The target was the carboxymuconolactone decarboxylase-like domain-containing protein.

Target sequence: MKLRVNYRTANPAVFKALMELEKAASSSGIDPITYELIKLRASQINGCAFCLDMHSEDLMNKGESLQRIMLLSVWREAPIYTEKECAVLELTEHVTQVSSAGVPDELYNRVRDYYDEAEYAALILAIITINSWNRIAISTSMFPGCFD

Starting minibinder: NPKTIDDLQWDLFRLIEHGGDLDEAEELYDAVEEFLDDNDDASDLEIQAAEDMLEVLEERMEDLRARQ

Co-folded model of the target and the binder:
């Protein structure tokens, strides 16, 4: 496997812009485990091997069980996620594939059972941010160990 | 081996993503300044990357100090 381009050194302004998104998402007040679940789920959907490798390891290091990590891609079939987590995971899927069905009112209302308007906006930012990282990684052919 | 600009960019990403504290941010800031001091022949792009990182770190450190 071969890295197509290292965007960080080729165009530092690109990296700076992505870092501003990450700074806002990471400091928005979202629970760290919830944020890592968002990052892992979006990375599964987009097929980003680099991001899957990194975020699965980050979750394990935060004490997340192997079972919860491995079953995340089929979370609807596994009774090990809370209702709050399921709402966030569904939101992650809809925002990641936003052109498919948008975010239906019923989903929005279920997320709002757990998150106020400001927190909802923060969840949207978190999903946008990981999707942006997925897109740049895939578009530049990043893979686990490509910078080793 | 001395850290490259790419190594420092990666360190910044991980620090921001994991919520690094003021001491960690200040340490990375110093490392970026050392890169600039030690590499008189750095390319324009490397200099821009370092200056961008200092700007991001300055904002982060200001935010962290304001929470005291």
């Amino acid at each position: 496997m071969k890295l197509r381009v290292n965007y960080r050194t080729a165009n530092p302004a690109v990296f700076k812009a992505l870092m501003e998104l990450e700074k806002a998402a990471s400091s928005s007040g979202i629970d760290p485990i919830t944020y890592e679940l968002i990052k892992l789920r979006a990375s599964q959907i987009n097929g980003c091997a680099f991001c899957l490798d990194m975020h699965s390891e980050d979750l394990m290091n935060k004490g997340e069980s192997l079972q919860r990590i491995m079953l995340l891609s089929v979370w609807r079939e596994a009774p090990i996620y809370t209702e709050k987590e399921c709402a966030v995971l569904e939101l992650t899927e809809h925002v990641t594939q936003v052109s498919s069905a948008g975010v239906p009112d019923e989903l929005y209302n279920r997320v709002r059972d757990y998150y106020d308007e400001a927190e909802y906006a923060a969840l949207i930012l978190a999903i946008i941010t990981i999707n942006s990282w997925n897109r740049i990684a895939i578009s530049t052919s990043m893979f686990p160990g490509c910078f080793d | 081996n001395p850290k490259t600009i790419d190594d420092l960019q990666w360190d910044l990403f991980r620090l921001i993503e994991h919520g690094g504290d003021l001491d960690e941010a200040e340490e990375l800031y110093d490392a970026v300044e050392e890169f600039l001091d030690d590499n008189d022949d750095a390319s324009d792009l490397e200099i821009q990357a370092a200056e961008d990182m200092l700007e991001v770190l300055e904002e982060r450190m200001e935010d962290l100090r304001a929470r005291q």

All structures and changes in binding described here were computed, and none was checked by measurement.

## Step 1: L12E + F13A + E17I

With L12E + F13A + E17I, the binder ranked far worse than the starting design, which remained the reference, or best design so far. No reliable complex was predicted. On binder helix 1, F13 had rested against target F15, M19, M54 and W133, and E17 had formed a salt bridge with target K39. Removing the ring and adding a neighbouring charge probably suited this nonpolar patch poorly.

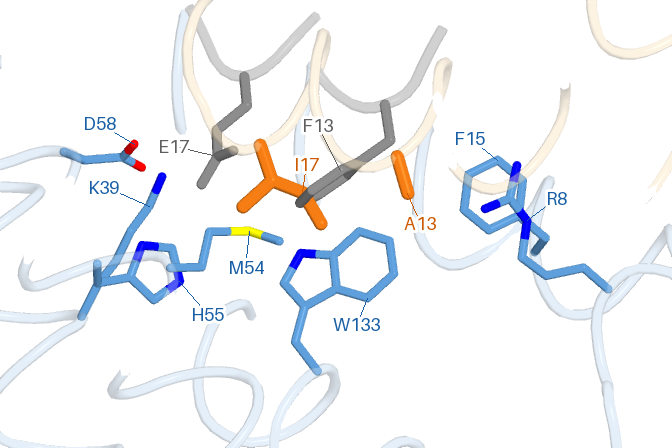
Binder F13A and E17I near target F15, K39 and W133, with old side chains gray, new ones orange and target residues blue. The close-ups each come from a single predicted structure, whose polar contacts are dashed; a bond that most other predictions lack is treated as absent in the text.

## Step 2: Q9F + F13Y + V56L

Predicted affinity rose with Q9F + F13Y + V56L, which became the reference. Binder F9 gave up a hydrogen bond to the backbone of target R8 but lay against R8, T9 and F15. Binder Y13 exchanged target F15 for E22, while L56 on helix 3 reached target M19 and E20. Fuller packing may explain the gain, though no replacement was tested alone.

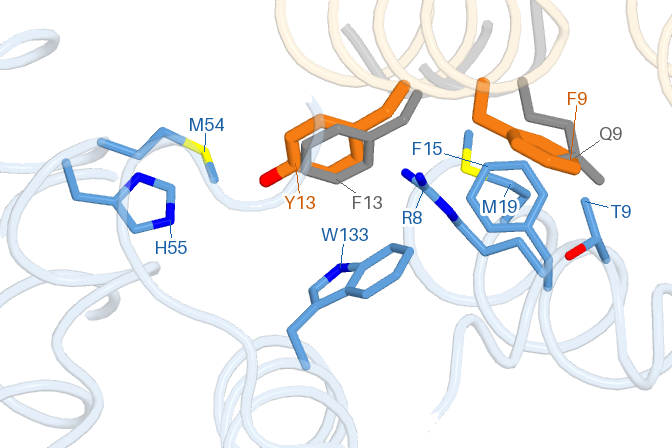
Binder Q9F and F13Y with target R8, F15, M19 and W133.

## Step 3: D6I + I16E + H18E

D6I + I16E + H18E was computed to be strongly unfavorable, and the binder's placement became uncertain. Binder D6 had hydrogen-bonded to target N6 and paired with R8, which isoleucine cannot do. Binder I16 had contacted target M19, E22 and K23, and H18 lay near target D58, so both new glutamates may have met repulsion.

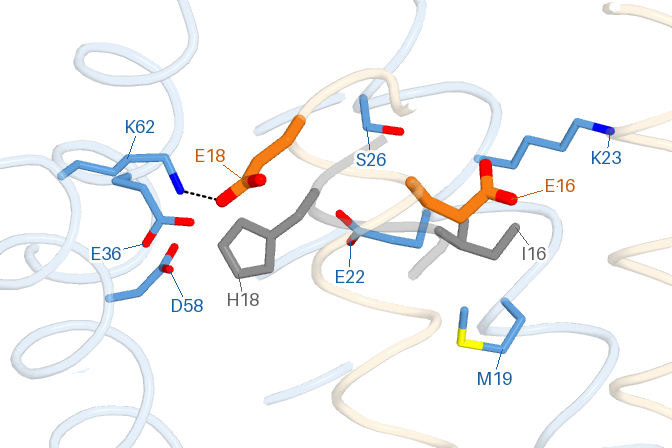
Binder I16E and H18E with target M19, E22 and D58.

## Step 4: W10F + A49W + E55W

Predicted affinity fell sharply with W10F + A49W + E55W, and no dependable binding mode emerged. Binder W10 had covered target F50 and M54, while binder A49 sat against target P12 and binder E55 paired with target K16. Two tryptophans may have crowded helix 3's side of the interface, besides removing a charge pair.

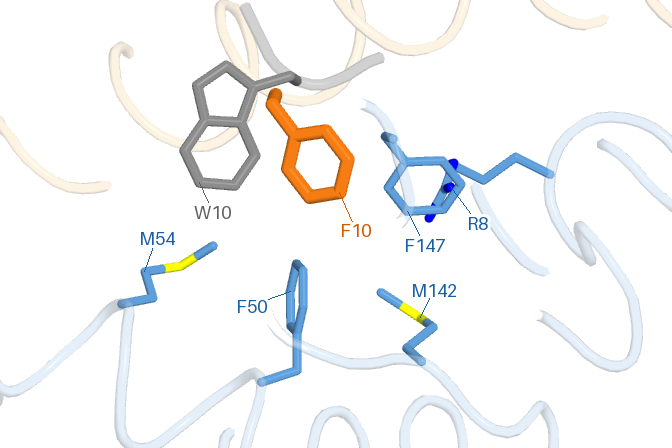
Binder W10F with target F50, M54 and F147.

## Step 5: F9L + Y13F + E17I

The variant F9L + Y13F + E17I ranked worse. Binder L9 no longer reached target T9, and F13 shifted from target M19 and E22 toward F15 and F50. Binder I17 gained target M54 and W133 but lost the K39 salt bridge, and binder R14 lost its bridge to target D58. The new nonpolar contacts apparently did not repay these losses.

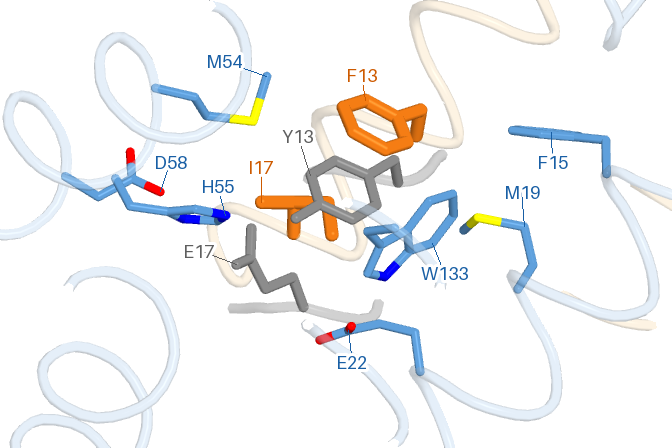
Binder Y13F and E17I with target E22, M54 and W133.

## Step 6: L12F + E17T + A49E

L12F + E17T + A49E was expected to give a much weaker binder. The complex could not be modelled with confidence, leaving only the old contacts as clues. Binder L12 had grazed target F15 and M19 and may have lacked room for a ring. The other replacements removed the charge pair with target K39 and put an acid where alanine had met target P12.

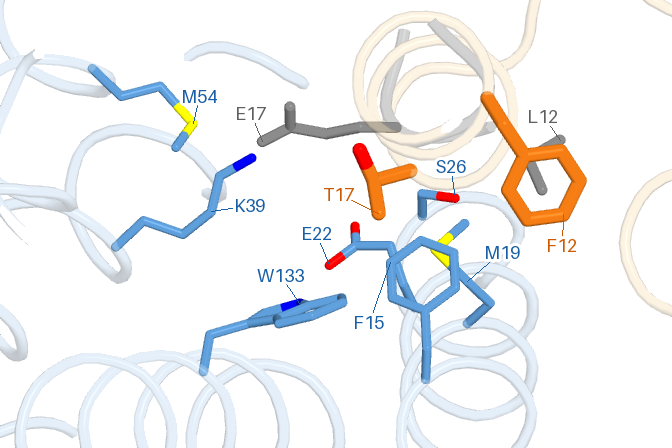
Binder L12F and E17T laid onto the earlier design's pose, near target F15, M19 and K39.

## Step 7: L45N + Q48K + D52Y

The helix 3 replacements L45N + Q48K + D52Y were predicted to be deleterious. All three new residues touched target P12, and binder N45 added hydrogen bonds to the backbone of target T9 and A10. Binder Y52 stayed against target K16 without the salt bridge. Losing an acid while adding a lysine may have reduced attraction to that positive residue.

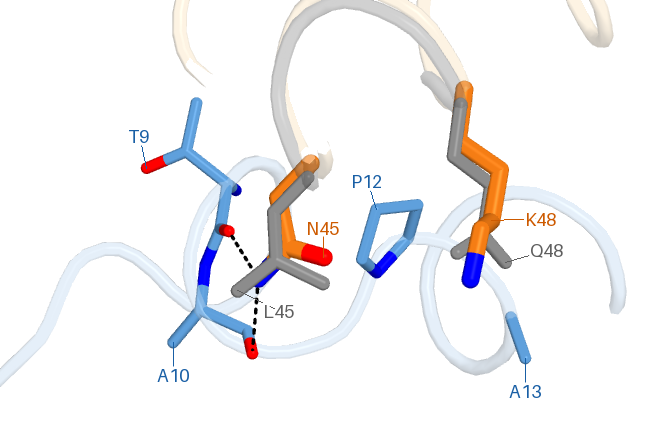
Binder L45N and Q48K with target T9, A10 and P12.

## Step 8: Y13F + E55L + E59D

Y13F + E55L + E59D ranked far worse than the reference. Binder F13 kept the tyrosine's packing partners, and D59 preserved the salt bridge to target K23. However, binder L55 let go of target K16, and binder I16 lost its backbone hydrogen bond to target S26. These polar losses, or the missing hydroxyl, could have contributed.

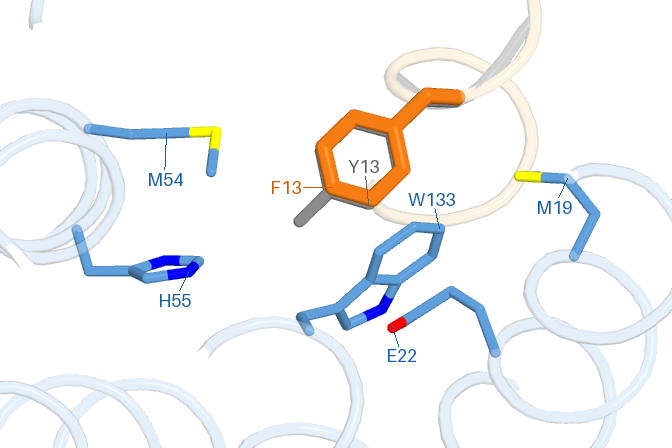
Binder Y13F with target M19, E22, M54 and W133.

## Step 9: Q48E + D52V

A large fall in predicted affinity followed Q48E + D52V. Binder E48 still touched target P12, and V52 touched target K16 without pairing with its charge. Binder L45 left target P12, and target K23 switched from binder E59 to D63, suggesting that helix 3 had shifted. This step could not separate the two replacements.

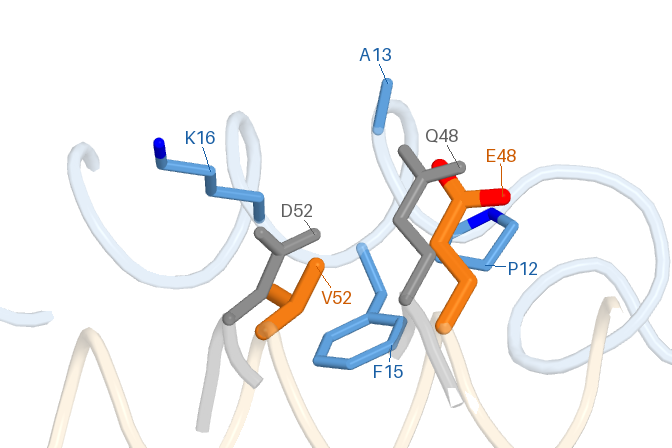
Binder Q48E and D52V with target P12 and K16.

## Step 10: Y13H + L45E

Y13H + L45E was computed to be highly unfavorable. The smaller binder H13 retained target M19 and W133 but lost E22 and M54, so it probably filled the site less well. Binder E45 held a charge against nonpolar target P12, and binder L56 lost contact with target M19.

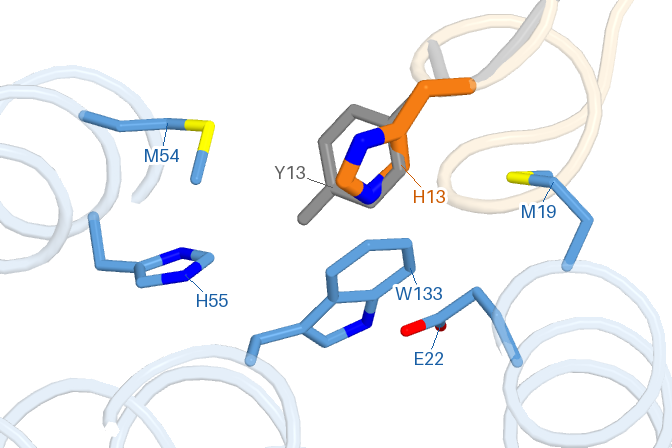
Binder Y13H with target M19, E22, M54 and W133.

## Step 11: Y13W + E17N + L45Y

The design carrying Y13W + E17N + L45Y ranked far worse and yielded no trustworthy bound structure. Tryptophan may have been too large for the space binder Y13 occupied among target M19, M54 and W133. The lost salt bridge to target K39 and the extra bulk near target P12 were other possible causes.

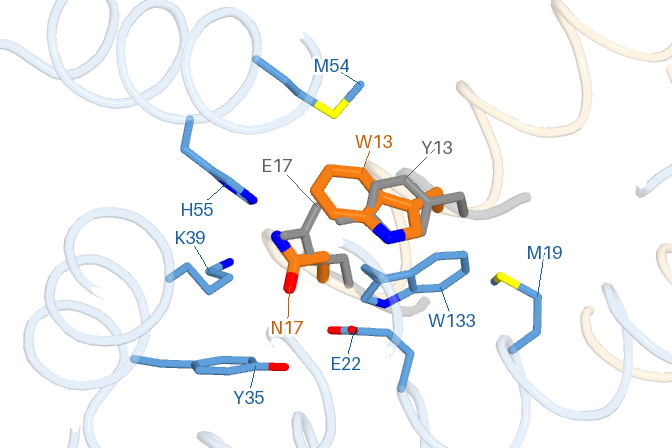
Binder Y13W and E17N with target M19, K39 and W133.

## Step 12: Y13S + H18N + L56V

Predicted affinity fell steeply with Y13S + H18N + L56V, and the binding geometry was unresolved. Binder Y13 and L56 had both leaned on target M19, so shortening them probably stripped away central packing. Binder H18 had only skimmed target D58 and K62, offering little clue to its role.

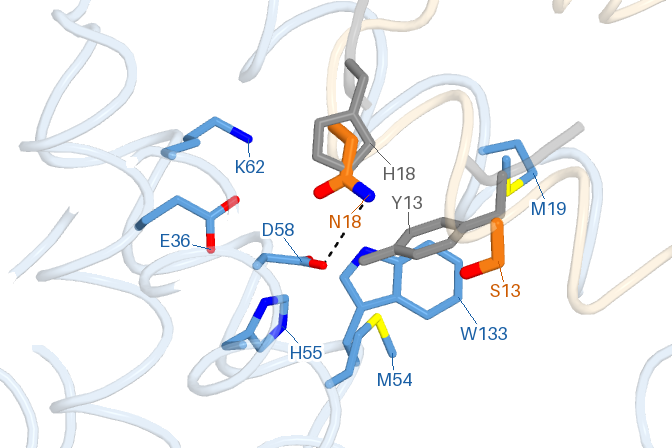
Binder Y13S and H18N with target M19, D58, K62 and W133.

## Step 13: E17S + A49G

E17S + A49G was predicted to be beneficial and replaced the step 2 design as the reference. Binder E17 had paired with target K39 while sitting close to the target acids E22, E36 and D58. Neutral serine hydrogen-bonded to target E22 and K39, plausibly keeping a polar link without the repulsion. Binder G49 only brushed target P12, while binder W10 gained target R8, F15 and W133. Either replacement could have contributed.

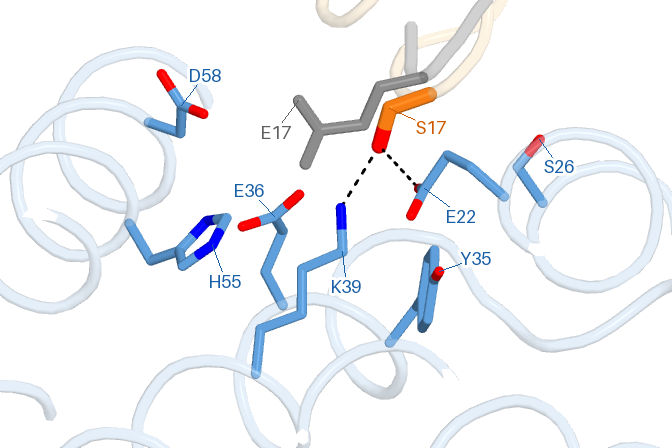
Binder E17S with target E22, E36, K39 and D58.

## Step 14: F9Q + S17N + L45H

F9Q + S17N + L45H ranked far worse than the new reference. Binder Q9 hydrogen-bonded to target R8, binder N17 kept the serine's partners, and binder H45 bonded to the backbone of target T9 and A10. Although binder Y13 lost a hydrogen bond to target K39, the contacts did not readily explain so large a drop.

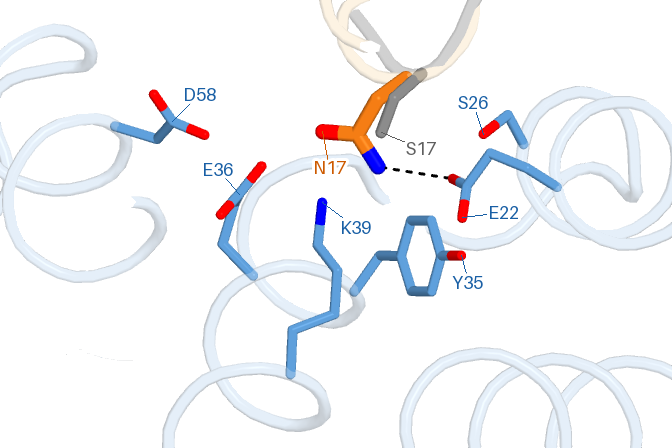
Binder S17N with target E22 and K39.

## Step 15: D6Y + I16T + Q48E

A much weaker binder was expected from D6Y + I16T + Q48E. Binder Y6 kept a hydrogen bond to target N6 but lost the R8 salt bridge, and binder W10 left target F15. Binder T16 and E48 retained the earlier contacts, though their greater polarity may have suited target M19 and P12 less well.

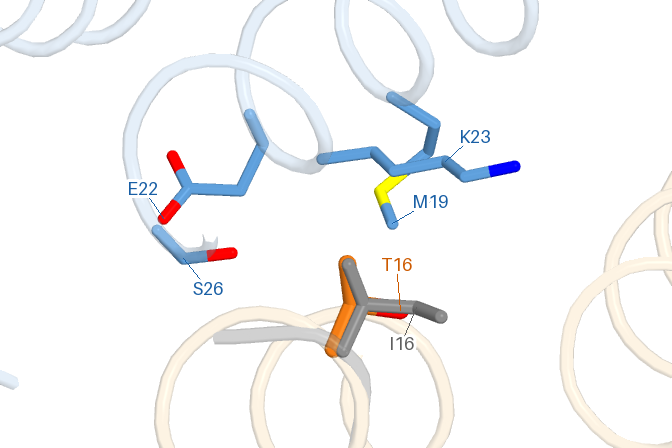
Binder I16T with target M19, E22, K23 and S26.

## Step 16: W10M + R14H + L45G

W10M + R14H + L45G was computed to be favorable and became the reference. Flexible binder M10 kept only target F50 and M54 from the tryptophan's broad footprint. Binder H14 replaced a salt bridge to target D58 with a hydrogen bond and settled against M54. Binder G45 made little contact, while binder F9 regained target T9. Less bulk may have let the helices seat better, but the contacts alone did not account for the gain.

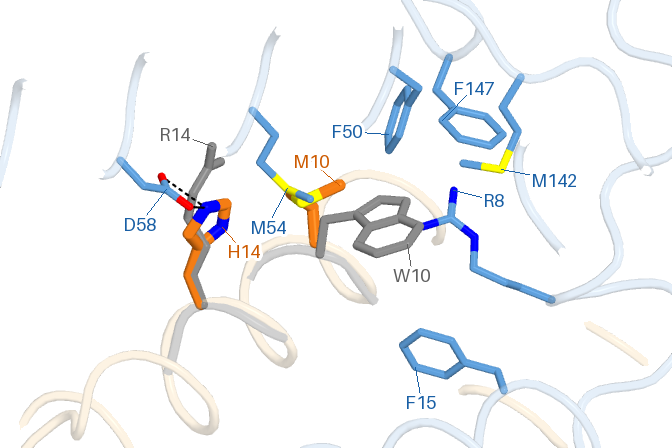
Binder W10M and R14H with target F50, M54 and D58.

## Step 17: V32T + D52V

V32T + D52V was predicted to be neutral, and the reference was kept. Binder position 32, on helix 2, made no lasting target contact with either residue. Binder V52 lost the salt bridge to target K16 but packed against P12 and K16. That bridge therefore seemed dispensable here, casting suspicion on Q48E in step 9, although the reference had since changed.

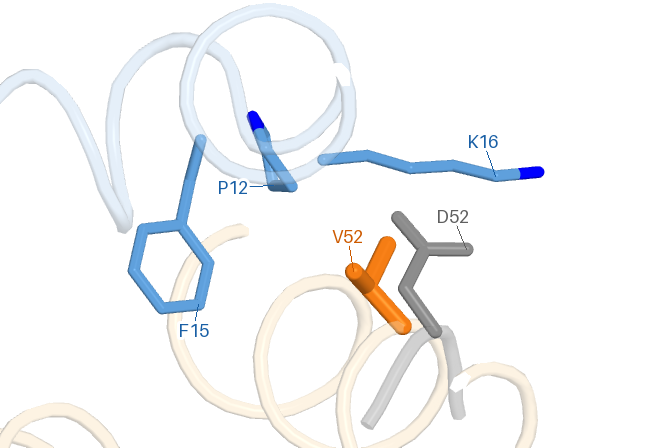
Binder D52V with target P12, F15 and K16.

## The resulting design

The best design came from step 16 and ranked far better than the start. It carried Q9F + W10M + F13Y + R14H + E17S + L45G + A49G + V56L, and its interface was predicted with confidence.

Final sequence: NPKTIDDLFMDLYHLISHGGDLDEAEELYDAVEEFLDDNDDASDGEIQGAEDMLELLEERMEDLRARQ

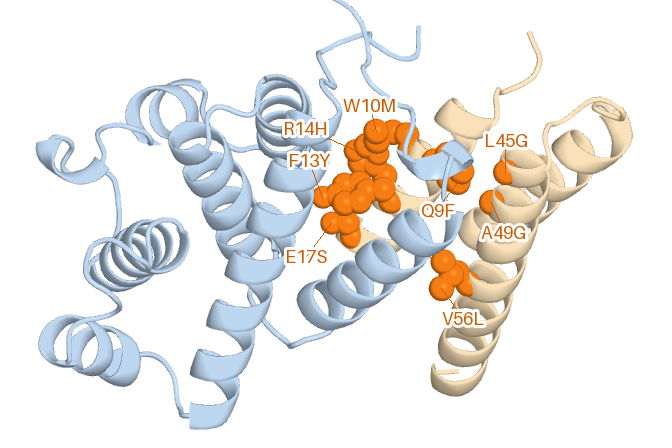
The final complex, with the target pale blue, the binder pale orange and side chains that differ from the start as orange spheres.

The predictions favored a nonpolar centre on binder helix 1: phenylalanine at 9, methionine at 10, tyrosine at 13 and isoleucine at 16, together covering target F15, M19, F50, M54 and W133. Around it, they favored an acid at 6 for target R8, a small neutral serine at 17 for target E22 and K39, and histidines at 14 and 18 near target D58. On helix 3, the preferred design had leucine at 56 against target M19, glycines at 45 and 49 near target P12, and acids at 52, 55 and 59 facing target K16 and K23, with 52 apparently tolerating valine.

Because replacements were always combined, these preferences remain inferences. The predictions argued against replacing binder Y13, adding acids at binder 16 and 18 beside the target's acidic cluster, and introducing charges or large rings at binder 45, 48 and 49 around target P12.